Nanobody variants against an LTXXQ motif family protein

Target, an LTXXQ motif family protein: MIPAPELRRQLSRMREAHRQTQRQLDMVDRQITRRMTALIPGLLPRRSHYHRGKPADPGAFLERYRAQVSALTTERQPEIEALSLKLALQEQAIANFIERHGHEAGLSEQVP

Starting nanobody (VHH): EVQLVESGGGVVQPGGSLRLSCAASGFTLSDYYMYWYRQAAGIERELIAAILPRGIGFYVDSVKGRFTISRDNSENTMYLQMNSLRAEDTGLYYCARFNSGGDGGYGAGILIWGQGTLVTVSS

Folding the sequences together gives this model.
């Protein structure tokens, strides 16, 4: 039987690793968002000289915006994939640990 | 209340196909990392696929190239298309969401599951 303080320390380490992986993913998302903010002026319709005068097509802007988000996400896709898989495996490990050792570790606050 | 309901399981022959569904209620599915797990008899549940809020799908090696995860945000439903099924794919299939505890609720650090849908691949 593993002593309850050791089980709680192990669970705490697993939770900290999970939080750090989530922060890494959040940082990637924030970096993509920051890049999008910097690119928005170039996605707007070109300056309209008086010879056109047509109203901007909101659907065309949205399509360019979505395409740019997709492109930036694709640039970071290997990093996002690796972190996302790591996160999912960490979550599985935490859930399995709690299911297997929760009573022994004194995790009485667990509610169904 | 957060609920997940899996469906679409059945009995198929090796090489066959099935499409599983995971209907979500009580939350917006596209705001979360969503997972498919499976459990064969006597084995712990294993992750097989995930879909991110941005819609990118990821797979473990054992199903890569055969399974495709997707979702329909208007129906708040996730899918698993399973092709080229093998006997070792037999098991109970669950969709899942992790409860981070950041919402202040009980059950932090657990996966929220549906009841599962049974897939049997037999010759």
């Amino acid at each position: 039987m593993i002593p309850a303080p050791e089980l709680r320390r192990q669970l705490s380490r697993m939770r900290e690793a999970h939080r750090q992986t989530q922060r890494q993913l959040d940082m990637v998302d924030r970096q993509i968002t920051r890049r999008m903010t910097a690119l928005i002026p170039g996605l707007l319709p070109r300056r309209s000289h008086y010879h056109r005068g047509k109203p901007a097509d909101p659907g065309a802007f949205l399509e360019r915006y979505r395409a740019q988000v997709s492109a930036l996400t694709t640039e970071r896709q290997p990093e996002i994939e690796a972190l996302s898989l790591k996160l999912a495996l960490q979550e599985q490990a935490i859930a399995n640990f709690i299911e297997r050792h929760g009573h022994e570790a004194g995790l009485s606050e667990q509610v169904p | 209340e957060v609920q997940l309901v899996e469906s679409g399981g059945g009995v198929v022959q090796p090489g066959g196909s099935l499409r599983l569904s995971c209907a979500a209620s009580g939350f917006t599915l596209s705001d979360y990392y969503m997972y498919w797990y499976r459990q064969a008899a006597g084995i712990e549940r294993e992750l097989i696929a995930a879909i991110l809020p941005r819609g990118i799908g990821f797979y473990v090696d054992s199903v890569k190239g055969r399974f495709t995860i997707s979702r329909d945000n208007s129906e708040n439903t996730m899918y698993l298309q399973m092709n080229s099924l093998r006997a070792e794919d037999t098991g109970l299939y669950y969709c899942a969401r992790f409860n981070s505890g950041g919402d202040g609720g009980y059950g932090a650090g657990i996966l929220i599951w549906g009841q599962g849908t049974l897939v049997t691949v037999s010759s």

The site lay mainly on the target's helices. In the starting design, the nanobody's CDR2 faced target D29, T73, I80 and S84, while CDR1 met L25, L87, A88 and E91. Framework residues reached target A88 and Q92, and CDR3 reached R15, H18, E91 and A95. Numbering is sequential along each chain and follows no antibody scheme. All structures and binding outcomes were computed rather than measured. Each round compared a variant with the incumbent, the best design up to that point.

Round 1 made the replacement Y35→T in CDR1, where the tyrosine lay against target A88 and hydrogen-bonded to E91. The variant scored below the starting design. It could not be placed reliably, but threonine was probably too short to reach the glutamate or cover the alanine.

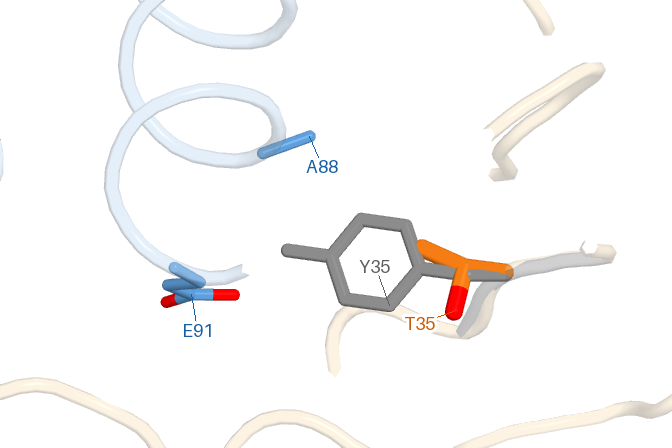
Y35→T laid onto the earlier pose near target A88 and E91, with the old side chain gray, the new one orange and target residues blue. Only one of the repeated predictions is pictured each time, with dashes for its possible hydrogen bonds; some don't hold up in repeat predictions, and the text doesn't count them.

Round 2 combined R54→T and F58→R in CDR2. R54 had formed a salt bridge with target D29, and F58 had rested on target I80 and S84. The pair was predicted to bind worse and was dropped. No dependable pose emerged, and the loss could not be assigned to either replacement.

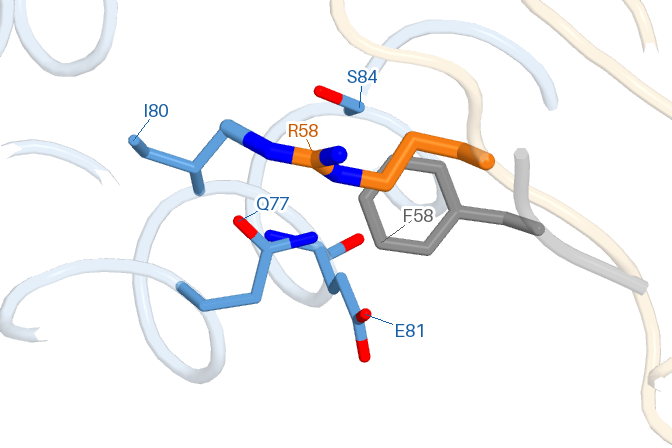
F58→R with target Q77, I80, E81 and S84.

Round 3 tested R54→S alone, again changing the salt-bridge partner of target D29. This variant scored far above the start and became the incumbent. S54 made side-chain and backbone hydrogen bonds with D29. Binder L52 gained contact with target L25 and D29, and binder Y33 with target Q22, although framework R45 lost its backbone hydrogen bond to target Q92. The small serine probably let the loop settle closer to the helix while still satisfying the aspartate.

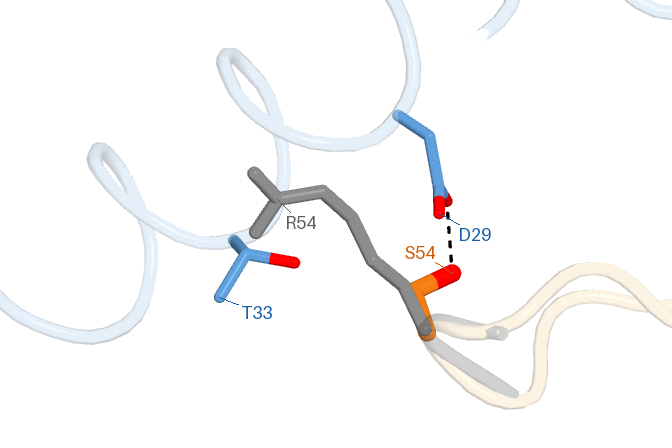
R54→S near target D29 and T33, with the old binder laid onto the new pose.

In round 4, S54→T added a methyl group to the residue bonded to target D29. Predicted binding was far worse, so serine stayed. The variant had no reliable pose, but a branched side chain may have crowded this close approach to the helix.

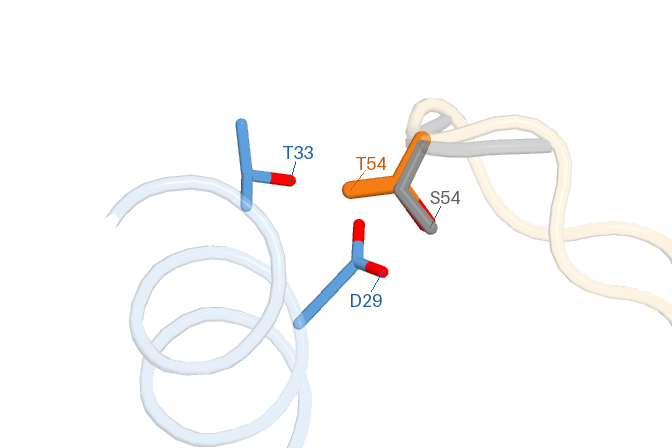
S54→T laid onto the earlier pose beside target D29 and T33.

Round 5 introduced G109→W in CDR3, where glycine shared a backbone-to-backbone hydrogen bond with target A95. The variant scored about level with the incumbent and was not kept. Tryptophan spread over target R15, H18, I94 and I98. The added packing may only have offset the loss of glycine's hydrogen bond and flexibility.

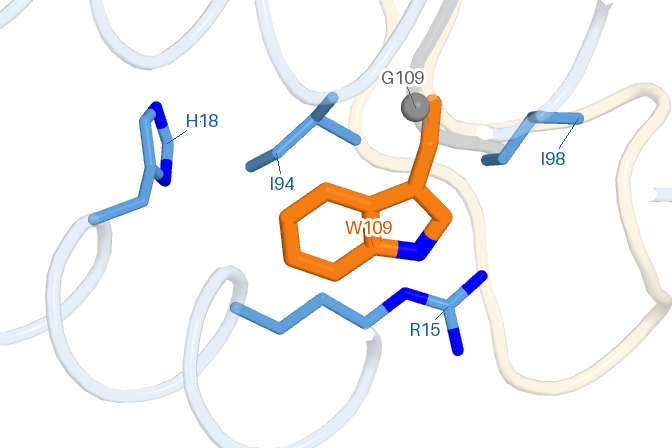
G109→W with target R15, H18, I94 and I98.

Round 6 made I110→L at the next CDR3 position, which only grazed target A95. It scored far below the incumbent. Leucine reached target I98 and the pose shifted. Binder F98 lost target I94, while framework R45 and L47 gained contacts with target Q92 and A88, respectively. Since both side chains are hydrophobic, leucine's different shape probably unsettled the seating of the loop.

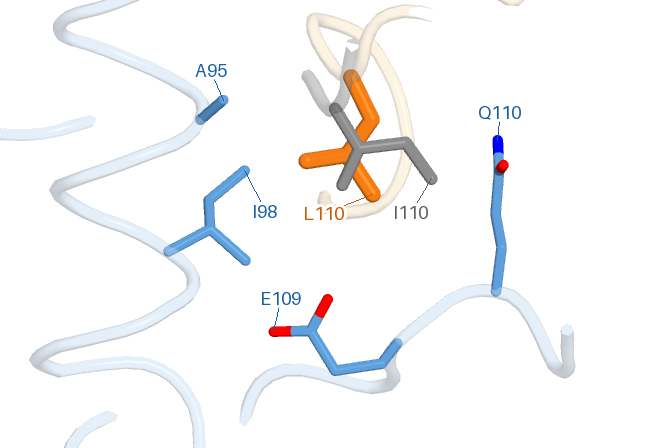
I110→L with target A95, I98, E109 and Q110.

Round 7 paired S54→G, at the hydrogen-bond partner of target D29, with A108→V, at a CDR3 residue lightly touching target R15 and I98. The variant was predicted to bind far worse and was set aside. Its placement was uncertain. Losing the serine hydroxyl was a plausible cause, though the bulkier valine could also have contributed.

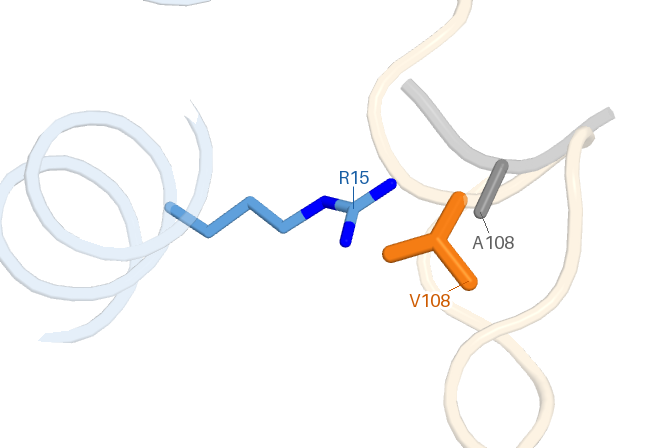
A108→V beside target R15.

Round 8 changed CDR3 with Y106→R and G107→P. The tyrosine had lain against target V111, whereas the glycine had no persistent target contact. The pair scored above the incumbent, and both replacements were carried forward. Neither new residue held a steady contact, so the interface did not explain the gain. Proline may have stiffened the loop, or arginine may have suited the nearby acidic target E109, but neither was tested alone.

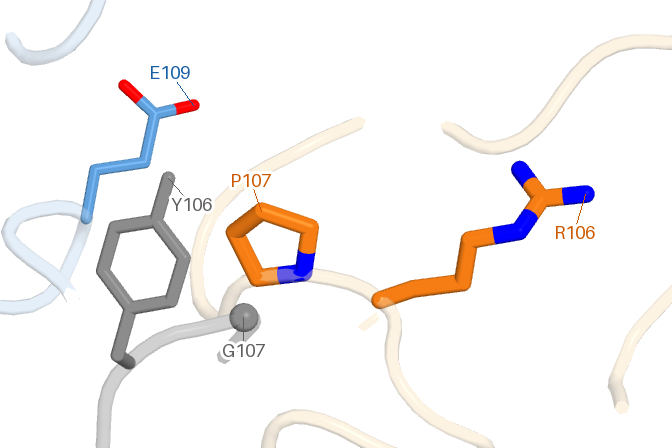
Y106→R and G107→P near target E109, with the old binder laid onto the new pose.

Round 9 combined F58→R and F98→R. In the incumbent, F58 contacted target E81 and S84, and F98 in CDR3 sat against target H18, E91 and I94. The result scored far below the incumbent. No trustworthy pose was obtained. Despite the neighboring glutamates, flexible charged chains may have fitted poorly at one or both positions.

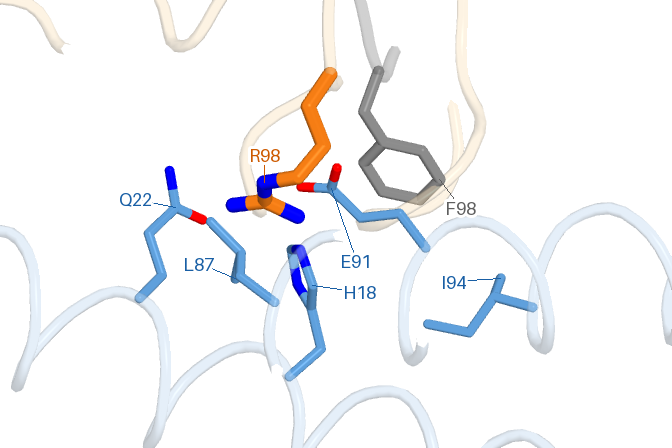
F98→R laid onto the earlier pose among target H18, Q22, L87, E91 and I94.

Round 10 applied S54→T to the updated incumbent, whose serine still hydrogen-bonded to target D29. Once more it was predicted to bind far worse. Threonine only brushed D29, and binder L52 lost that residue. Binder Y33 lost its hydrogen bond to the target D26 backbone, and framework Y37 its bond to target Q92, although binder L47 gained target A88. This supported the inference that an extra methyl group prevented a close fit.

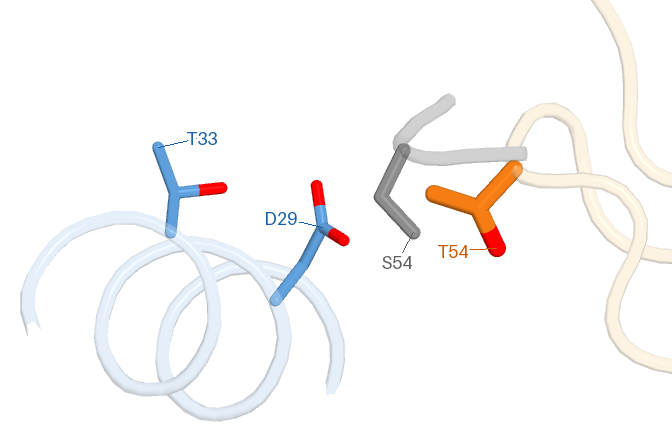
S54→T with target D29 and T33.

Round 11 brought together F58→A, where the ring lay on target E81 and S84, and I110→S, where isoleucine skimmed target A95. This variant was predicted to bind better and became the incumbent. A58 still touched E81, and S110 remained marginal at A95. Binder Y59 gained a backbone hydrogen bond to target E81, and binder L47 and L52 reached target L85 and I80, respectively, while binder I56 left I80. Removing the ring may have let the CDR2 backbone approach the helix, though the credit could not be divided between the replacements.

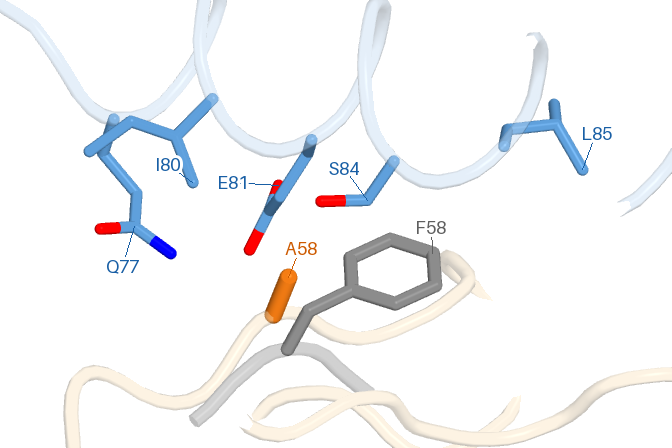
F58→A with target Q77, I80, E81, S84 and L85.

Round 12 tested Y33→R with I56→L. Y33 in CDR1 had contacted target Q22, L25 and L87 and hydrogen-bonded to the side chain and backbone of D26, while I56 in CDR2 had met target I32 and T73. Predicted binding was essentially unchanged, and the incumbent stayed. R33 kept L87, hydrogen-bonded to Q22 and formed a salt bridge with target E91, and L56 moved to target Q77 and I80. Binder L52 lost target D29 and I80, and binder Y37 its hydrogen bond to target Q92, so gains and losses apparently balanced.

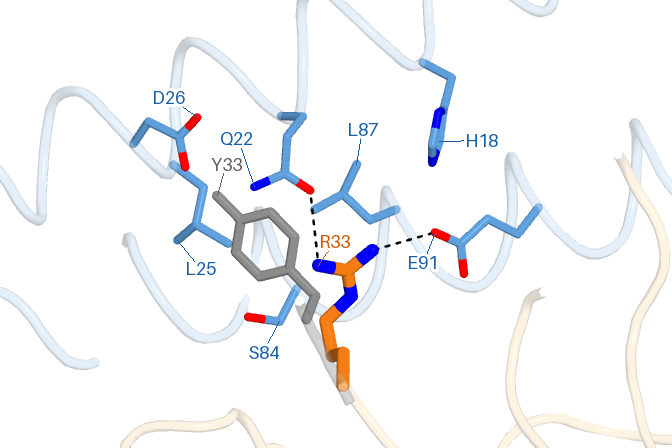
Y33→R with target Q22, L25, D26, L87 and E91.

Round 13 paired the same Y33→R replacement with A108→P, at an alanine in slight contact with target R15, I98, S108, Q110 and V111. It too scored about the same as the incumbent and was not adopted. R33 repeated its contacts, P108 lay against V111, and binder Y37 and L52 showed the same losses. Arginine thus seemed a workable alternative at position 33, though it was never tested alone.

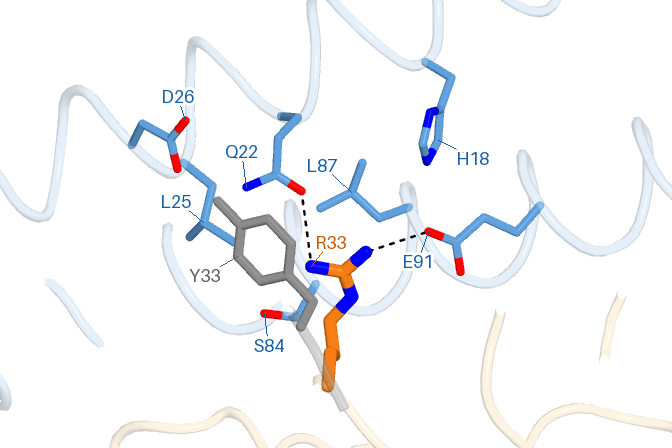
Y33→R among target H18, Q22, D26, S84, L87 and E91.

Round 14 made A58→T, beside target E81, and F98→S, at the ring contacting target H18, E91 and I94. The variant scored far below the incumbent. T58 touched target I80, E81 and S84, and S98 hydrogen-bonded to E91. However, the pose shifted, bringing binder S100 to target Q22 and parting binder Y37 and L111 from target Q92. As in round 9, loss of the F98 ring was a likely cause, but position 58 changed both times.

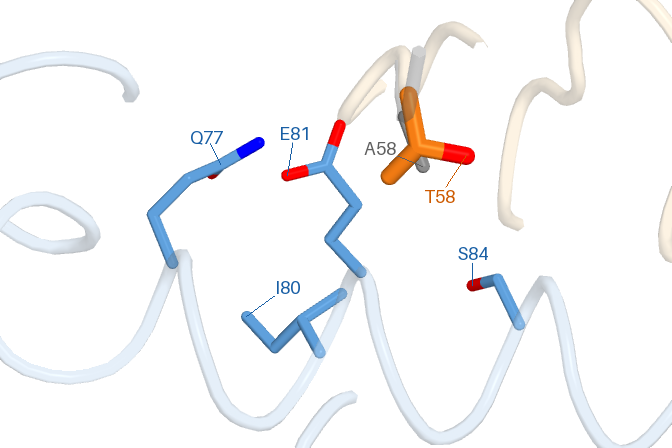
A58→T with target Q77, I80, E81 and S84.

In round 15, L111→A shortened a CDR3 side chain that rested on target Q92. Binding was predicted to be far worse, and leucine was retained. Alanine made no lasting contact and the binder shifted. Binder Y35 lost target E91 and binder Y37 its hydrogen bond to Q92, despite new CDR3 contacts with target R15, H18 and A88. Leucine probably braced the orientation that those tyrosines needed.

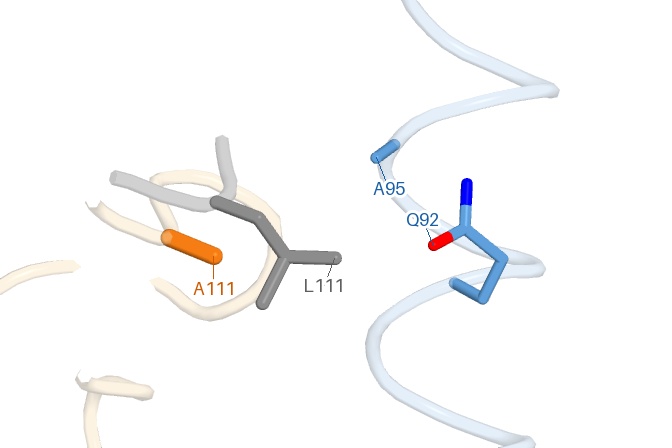
L111→A with target Q92 and A95.

Round 16 combined P53→V and I56→R in CDR2. Proline had scarcely reached target D29, and isoleucine had contacted target I32 and T73. The variant scored on a par with the incumbent, which was kept. V53 had no steady contact, whereas R56 retained I32, formed a salt bridge with D29 and hydrogen-bonded to target T33. The cost of shedding water from these polar groups, together with the loss of binder Y33's bond to the target D26 backbone, may have cancelled any benefit.

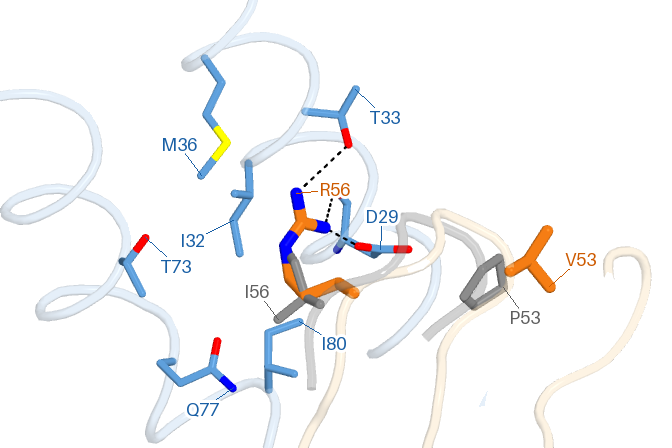
I56→R and P53→V with target D29, I32, T33 and T73.

The best design overall was that of round 11, carrying R54→S, F58→A, Y106→R, G107→P and I110→S. It scored far above the start, and its interface was predicted with confidence.

Final nanobody: EVQLVESGGGVVQPGGSLRLSCAASGFTLSDYYMYWYRQAAGIERELIAAILPSGIGAYVDSVKGRFTISRDNSENTMYLQMNSLRAEDTGLYYCARFNSGGDGGRPAGSLIWGQGTLVTVSS

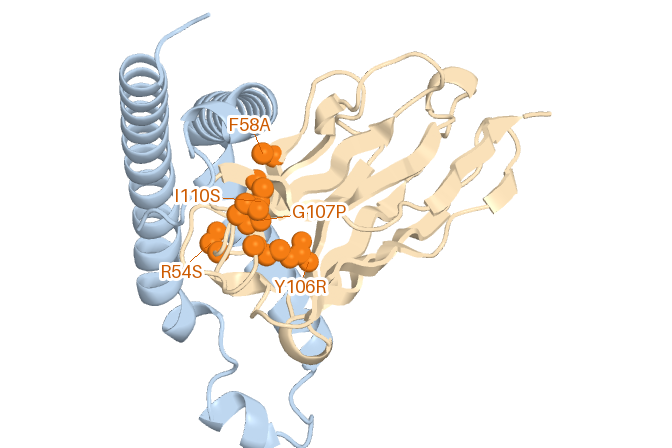
The final complex, with the target pale blue, the binder pale orange and side chains that differ from the start as orange spheres.

Against this target, the predictions favored a close-fitting CDR2, above all a small, unbranched hydrogen-bonding serine at 54 facing target D29. Hydrophobic binder residues L52 and I56 covered target L25, I32 and I80, and with alanine at 58, binder Y59 and K64 engaged target E81. Binder tyrosines 33, 35 and 37 supplied packing and hydrogen bonds around target D26, E91 and Q92. In CDR3, the predictions favored leucine at 111 and probably an aromatic ring at 98, while R106 with P107, like A58 with S110, was supported only as a pair. They disfavored arginine or threonine at 54, shortening Y35 or L111, leucine at 110, and the combinations that removed F98, put glycine at 54 or put arginine at 58. Extra bulk at 109 and new salt bridges from 33 or 56 brought no predicted advantage in the variants tried.